# Substitutions in a nanobody against a DUF2917 protein

A surface that mixes acidic side chains, exposed backbone and hydrophobic patches poses a chemical problem: a binder must cover the nonpolar parts while compensating polar groups for the water they lose. The site here, on a DUF2917 domain-containing protein from Verrucomicrobiaceae, is such a surface.

Target sequence: MQIFLNRRAVASLDLTGGDRLRLTTADGAAWVTIEGSPDDSILTSSSSLEFAGPGRLVIEALESDMIVQAGSLQKRIHEPLLLVTH

Starting nanobody: EVQLVESGGGLVQPGGSLRLSCAASGVTFRITSVGWFRQAPGKGREFVATHSRLFGEERTNYADSVKGRFTISRDNAGNSVYLQMNSLRAEDTAVYYCLFLAKDPEDYNKPAYYWGQGTQVTVSS

Backbone model:
């Protein structure tokens, strides 16, 4: 899934339990957080960010128009969900 | 009022080192992510290094062009950020900007951005 963001534009994605999402971008920088979390991160071309539901993911383009790729990851049924970094 | 004070720029020969500093004052809410960006003449602002915390884990990221040469760090209080720049090259010449991010205290789903005014780094013989 591609998310097209104008500079300073905000998108949100609602994740359900069992959803896993990987965010990437080829260019630009975006602010990323989960609603209610005290933490955030900055998405750049040098990193990927992974998120597991449930929750509301919030993404804002910081300096330029950009495209964020949001790819679903398959969850194994009947196993505990673990956050895995690349 | 939040104020960012950048320092440490200047003129240096190729192969030299500089340490940039950026200090925030007047912050009444938690700074969450920090970074350094740069802008060379005639180009857009590009990311250099970031430091963030997500799910309790601290993460640093670097542009490919600076990996192994630049190191981002921040103090324990999180109100100052640093960029150690080693093995400088002519292509590192740019205005360097610090960035502080916080969650907007009135809307936790929006960032509050704080950009420094910029400090010039010039790498030349």
């Amino acid at each position: 899934m591609q998310i097209f963001l104008n500079r300073r534009a905000v998108a949100s994605l609602d994740l359900t339990g069992g959803d896993r999402l990987r965010l990437t971008t080829a260019d630009g920088a975006a602010w990323v957080t989960i609603e209610g979390s005290p933490d955030d991160s900055i998405l750049t071309s040098s990193s990927s960010l992974e998120f597991a539901g449930p929750g509301r993911l919030v993404i804002e383009a910081l300096e330029s128009d950009m495209i964020v790729q949001a790819g679903s990851l398959q969850k194994r049924i009947h196993e505990p969900l673990l956050l895995v970094t690349h | 009022e939040v104020q960012l004070v950048e320092s440490g720029g200047g003129l240096v020969q190729p192969g030299g080192s500089l340490r940039l500093s950026c200090a925030a004052s007047g912050v009444t809410f938690r700074i969450t992510s920090v970074g350094w960006f740069r802008q060379a003449p005639g180009k857009g602002r590009e990311f250099v290094a970031t430091h963030s915390r997500l799910f309790g884990e601290e993460r640093t990221n670097y542009a490919d062009s600076v990996k192994g040469r630049f190191t981002i760090s921040r103090d324990n209080a999180g109100n100052s950020v640093y960029l150690q720049m080693n093995s400088l090259r002519a292509e590192d010449t740019a205005v360097y900007y610090c960035l502080f991010l916080a969650k907007d205290p009135e809307d936790y789903n929006k960032p509050a951005y704080y950009w420094g005014q910029g400090t010039q780094v010039t790498v030349s013989s």

Numbering is sequential along each chain and follows no antibody convention. All structures and effects on binding are computed from a model's assessment of the interface, not measured.

In the starting model, the binder's CDR1 and CDR2 loops meet target residues P38 to I42, with CDR2 also reaching target I34 and F51. CDR3 covers target W31 and its surroundings, and the framework touches target A29, T44, S46 and E63. Every substitution is in the binder, and each design is compared with its parent, the best design so far.

## Design 1: Y113K

Problem: What happens when lysine replaces a tyrosine in CDR3?

Solution: The modelled interface improves, and Y113K is carried forward. The tyrosine lies against target R8 and L62, whereas lysine rests on target W31 and forms a salt bridge with target E60. Its hydrocarbon stem and positive tip probably suit this pairing of ring and acid. The gain comes although binder R30 loses its contacts with target P38 and D39.

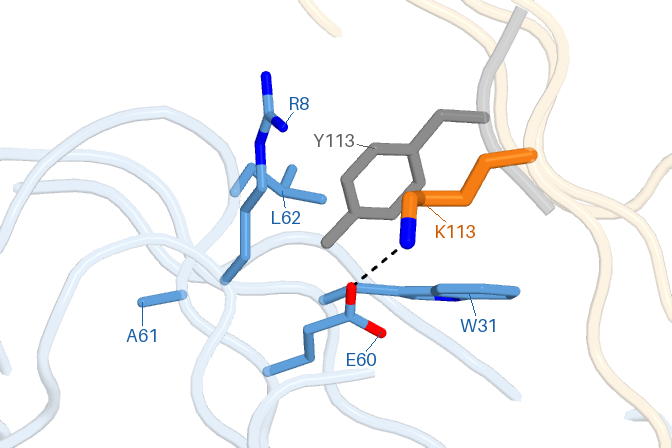
Y113K is shown with target R8, W31, E60 and L62, with the old side chain gray, the new one orange and target residues blue. Dashes in these pictures mark polar contacts in a single prediction; the text counts only contacts that most of the models share.

## Design 2: S33G and L101F

Problem: How does the binder fare with glycine in CDR1 and a larger hydrophobic residue in CDR3?

Solution: It is expected to be a much weaker binder. In the parent, S33 hydrogen-bonds to target D40, L101 contacts target W31, and both touch target I42. The variant cannot be placed reliably, so a lost bond and crowding by the ring are only possible explanations.

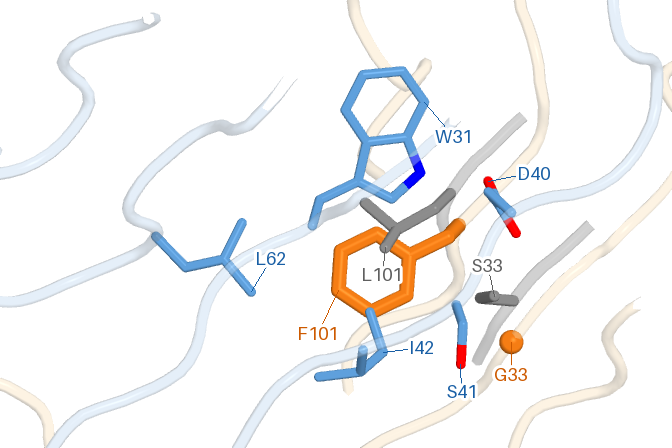
L101F and S33G appear with target W31, D40 and I42.

## Design 3: T32H, S33I and K103V

Problem: What follows from enlarging two CDR1 residues and exchanging a CDR3 lysine for valine?

Solution: The modelled interface deteriorates sharply. The parent's T32 and S33 hydrogen-bond to target D40, and its K103 bonds to the backbone of target I34, S37 and D39. Isoleucine and valine side chains cannot donate such bonds, a plausible cost, but no dependable pose is available to confirm it.

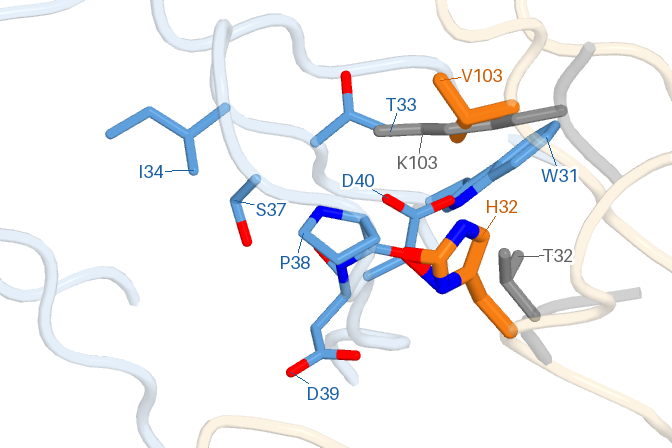
K103V and T32H are drawn with target T33, I34 and S37 to D40.

## Design 4: S33A and S52T

Problem: Do conservative changes to serines in CDR1 and CDR2 matter?

Solution: Yes, a weaker binder is predicted. Binder A33 still touches target I42 but loses the hydrogen bond to target D40. Binder T52 preserves the bond to target S41 and adds contact with I42. The missing hydroxyl at position 33 is the likelier cause, though neither substitution is tested alone.

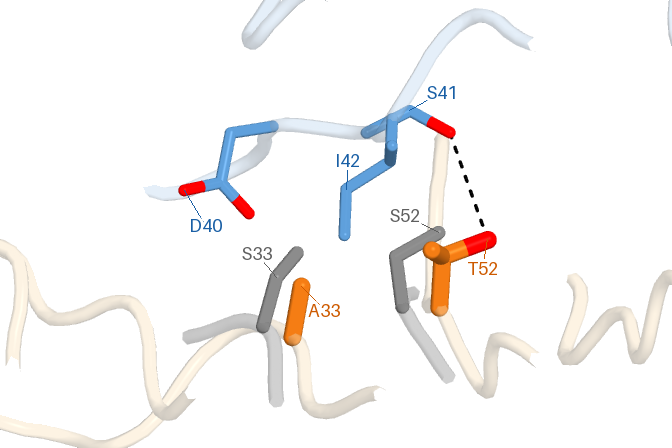
S52T and S33A are shown beside target D40, S41 and I42.

## Design 5: K103R and Y108S

Problem: What if CDR3 trades lysine for arginine and tyrosine for serine?

Solution: The modelled interface deteriorates. Arginine stays against target T33 but lacks the lysine's backbone hydrogen bonds, suggesting that positive charge alone is not enough. Serine gives up the tyrosine's packing on target G36, S37 and P38. Either loss could contribute.

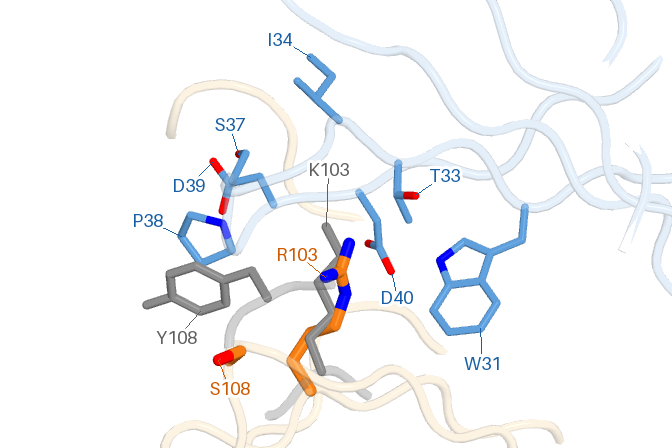
K103R and Y108S appear with target T33, I34, S37, P38 and D39.

## Design 6: T32R, S52Y and R59Y

Problem: How do an arginine in CDR1 and two tyrosines in CDR2 affect the prediction?

Solution: This design is expected to bind more weakly. Binder R32 hydrogen-bonds to the backbone of target P38 in place of threonine's bond to D40. Binder Y52 touches target S41 and L49 but loses serine's bond to S41, while binder Y59 makes no lasting contact. The new packing may not repay the polar contacts it replaces.

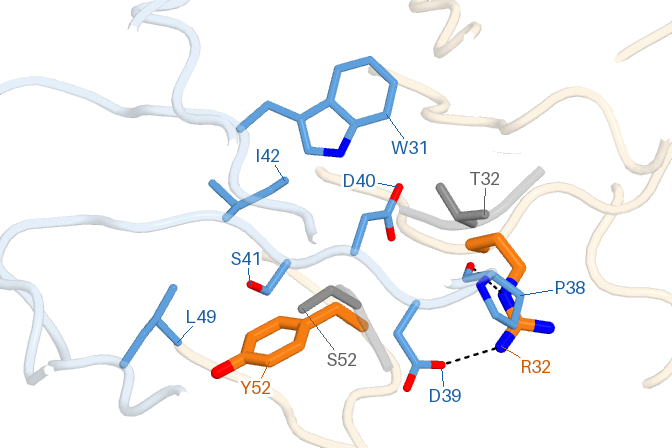
S52Y and T32R are drawn with target P38, D40, S41 and L49.

## Design 7: T50V and A102F

Problem: What comes of making both CDR2 and CDR3 more hydrophobic?

Solution: The modelled interface deteriorates greatly. Valine touches target I42 as threonine does, and phenylalanine loses alanine's marginal contact with target W31. Elsewhere, hydrogen bonds from binder N61 to target S47 and from binder K103 to target D39 disappear. The local contacts do not explain so large a decline, which may be indirect.

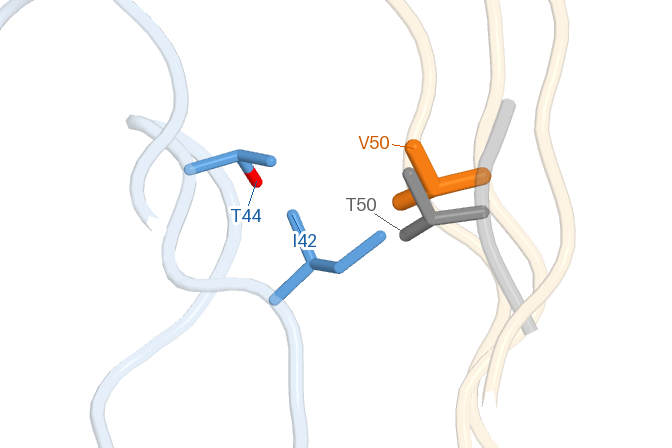
T50V is shown with target I42 and T44.

## Design 8: F55I

Problem: What is the effect of swapping an aromatic CDR2 side chain for a branched aliphatic one?

Solution: Predicted binding weakens. Phenylalanine spans target I34, D39 and F51, while isoleucine retains only D39. Since this substitution stands alone, it suggests that the ring's reach into the hydrophobic patch matters.

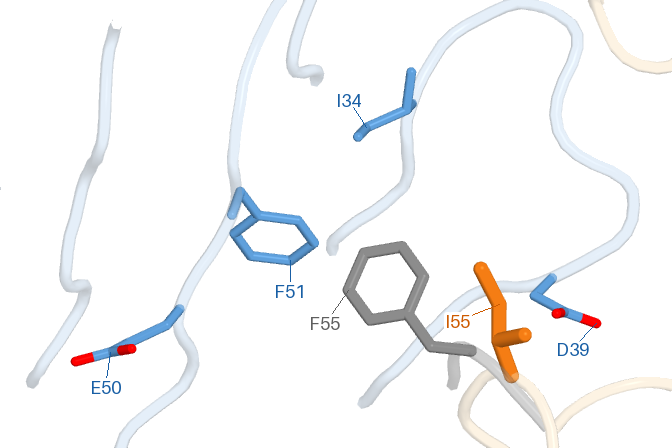
F55I appears with target I34, D39 and F51.

## Design 9: A102Y

Problem: How does the interface respond when a CDR3 alanine grows into tyrosine?

Solution: It deteriorates in the model. Both residues merely graze target W31, so the added bulk buys no packing there. Binder F37 loses target E63 and binder K113 gains target L62, but these shifts offer no clear explanation.

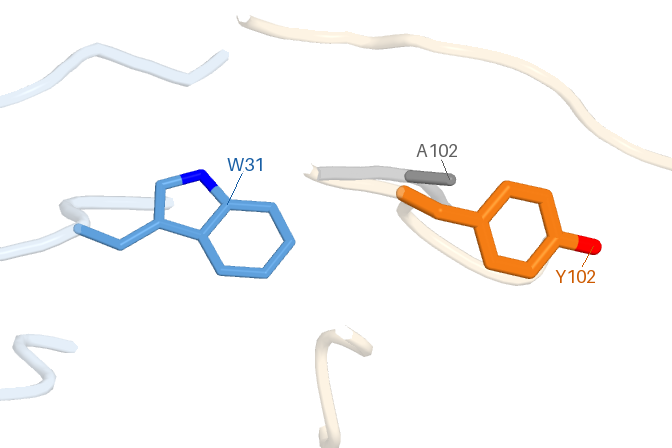
A102Y is drawn beside target W31.

## Design 10: T50G and E58I

Problem: What happens when CDR2 loses a threonine side chain and exchanges a glutamate for isoleucine?

Solution: The modelled interface improves greatly, and both substitutions join Y113K in the parent. Glycine gives up most of threonine's contact with target I42, and binder position 58 has no stable partner before or after. Binder N61 gains a hydrogen bond to target T44, although some framework contacts with target A29 and S46 go. Glycine may let neighbors settle differently, or removing a negative charge may help near an acidic target. The contacts cannot separate these ideas.

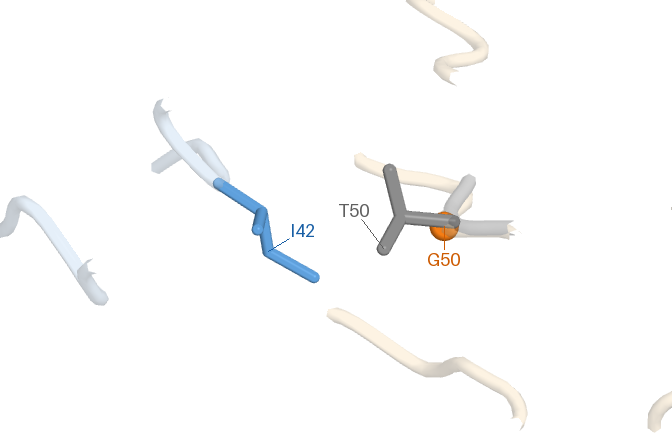
T50G is shown with target I42.

## Design 11: S33D, S52T and P111I

Problem: How does a design fare with aspartate in CDR1, threonine in CDR2 and isoleucine in CDR3?

Solution: A far weaker binder is expected. In the parent, S33 and S52 hydrogen-bond to target D40 and S41 respectively, and P111 rests on target W31. Aspartate could repel target D40, but this remains an inference because the model finds no trustworthy arrangement for the complex.

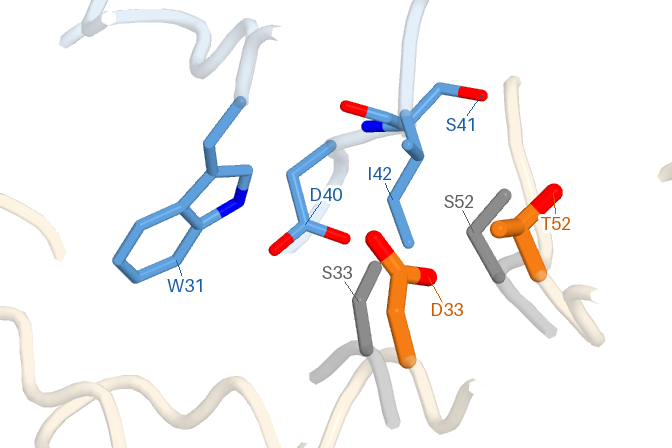
S33D and S52T appear with target D40, S41 and I42.

## Design 12: F55I and G56E

Problem: What does F55I do in this parent, with a glutamate beside it in CDR2?

Solution: The modelled interface deteriorates severely. Binder position 55 loses its packing on target I34 and F51 and its backbone bond to D39. Glutamate finds no steady partner, and binder L54 loses target D39 and D40. Added negative charge or lost glycine flexibility may compound the removal of the ring.

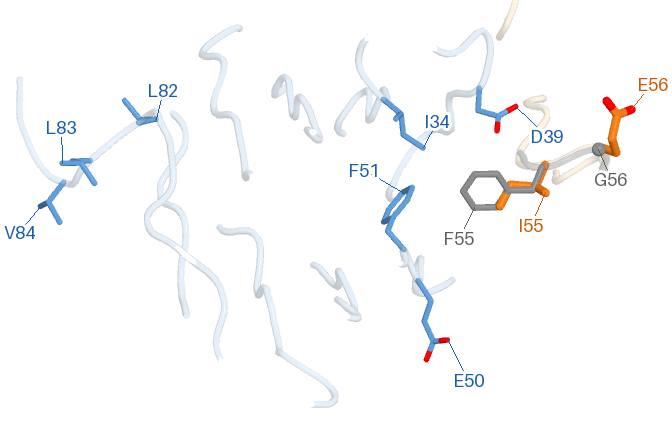
F55I and G56E are drawn with target I34, D39, E50 and F51.

## Design 13: P111W

Problem: What results from replacing a CDR3 proline with tryptophan?

Solution: The design is expected to be a weaker binder. Both residues lie against target W31, and the larger ring adds no new partner. The contacts leave the decline unexplained, though bulk alone appears unhelpful here.

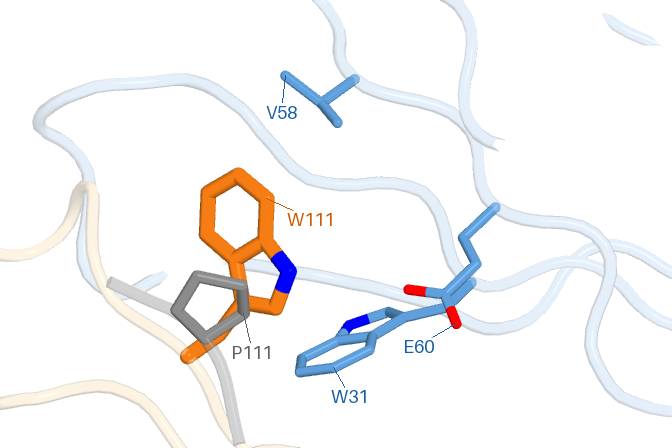
P111W is shown with target W31, V58 and E60.

## Design 14: Y108I

Problem: How does isoleucine compare with tyrosine at this CDR3 position?

Solution: With isoleucine, the modelled interface deteriorates. Tyrosine covers target G36, S37 and P38, whereas isoleucine, like serine in design 5, holds no contact. A broad, flat ring probably fits this loop better than a shorter side chain does.

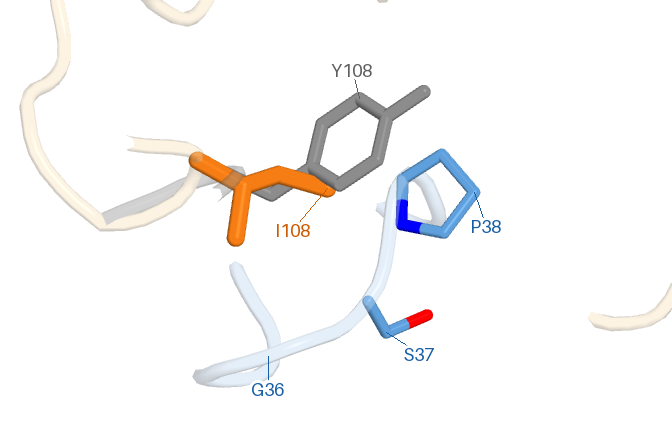
Y108I appears with target G36, S37 and P38.

## Design 15: L54I, N109D and P111L

Problem: What if a CDR2 leucine becomes its isomer while CDR3 gains aspartate and leucine?

Solution: Weaker binding is predicted. Binder I54 keeps target S41 and F51 but loses D39 and D40. Binder D109 preserves the bond to the backbone of target G36, yet brings a negative charge close to target E35. Binder L111 adds target T33 to its contact with W31. Lost packing or repulsion may outweigh that addition.

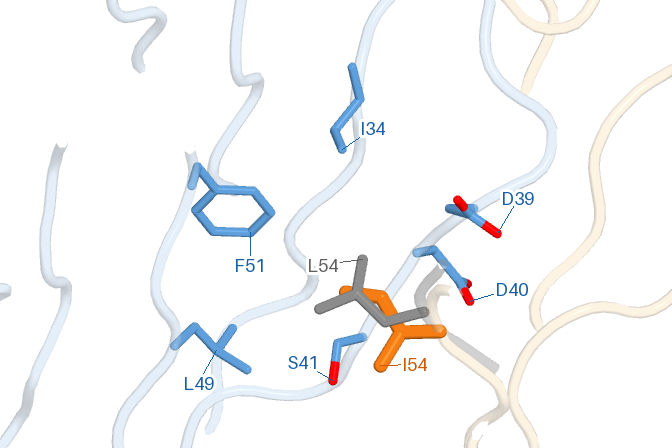
L54I is drawn with target D39, D40, S41 and F51.

## Design 16: V34F, E57F and P111R

Problem: What follows from placing phenylalanines in CDR1 and CDR2 and arginine in CDR3?

Solution: The modelled interface improves, and all three substitutions pass into the parent. Arginine keeps proline's contact with target W31, reaches T33 and forms a salt bridge with E60. Binder position 34 still only brushes target I42, and position 57 remains without a stable partner. The salt bridge is an attractive explanation, since tryptophan and leucine at 111 offer none. However, E57F also removes a negative charge, and binder R59 and L99 gain packing on target L49 and L62 respectively, so credit cannot be assigned.

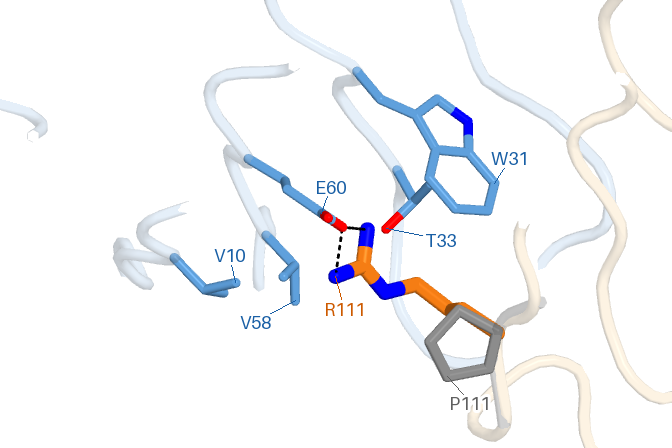
P111R is shown with target W31, T33 and E60.

## Design 17: G50P, S52I and R59V

Problem: How does CDR2 respond to proline and two branched hydrophobic residues?

Solution: The modelled interface deteriorates markedly, so the parent stays. Proline loses glycine's faint contact with target I42, and isoleucine loses serine's bond to target S41. Valine gives up arginine's bond to the backbone of target S48 and its packing on L49, only skimming target T85. These losses probably matter, and proline may also distort the binder's backbone.

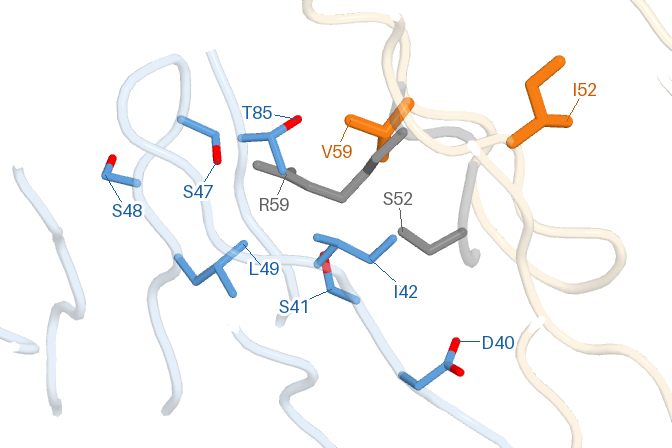
R59V and S52I appear with target S41, S48, L49 and T85.

## The resulting nanobody

Design 16 is the best overall and is expected to be a much stronger binder than the starting nanobody. It carries V34F, T50G, E57F, E58I, P111R and Y113K.

Final sequence: EVQLVESGGGLVQPGGSLRLSCAASGVTFRITSFGWFRQAPGKGREFVAGHSRLFGFIRTNYADSVKGRFTISRDNAGNSVYLQMNSLRAEDTAVYYCLFLAKDPEDYNKRAKYWGQGTQVTVSS

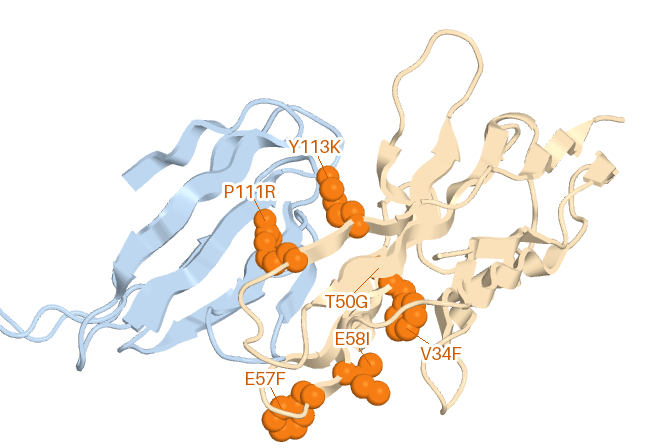
The whole final complex shows the target in pale blue and the binder in pale orange, with side chains that differ from the start as orange spheres.

## What this target wants from a binder

The predictions favor long, positive side chains at binder positions 111 and 113, lying against target W31 and pairing with E60. The evidence is cleanest for K113, which is tested alone. They also favor aromatic rings at binder 55, against target I34 and F51, and at binder 108, over target G36 to P38.

The favored designs keep small hydroxyl residues at binder 32, 33 and 52 for target D40 and S41. They retain binder K103, N109 and R59 for bonds to the target's backbone, N61 for the target loop around T44, and leucines at 54 and 101 for packing. Glycine at binder 50 and neutral residues at 57 and 58 are favored too, though only in combinations.

The predictions argue against new acidic residues near target E35, D39 or D40, against trading hydrogen bonds for hydrophobic bulk, and against large rings at binder 102 or 111 that gain no new partner.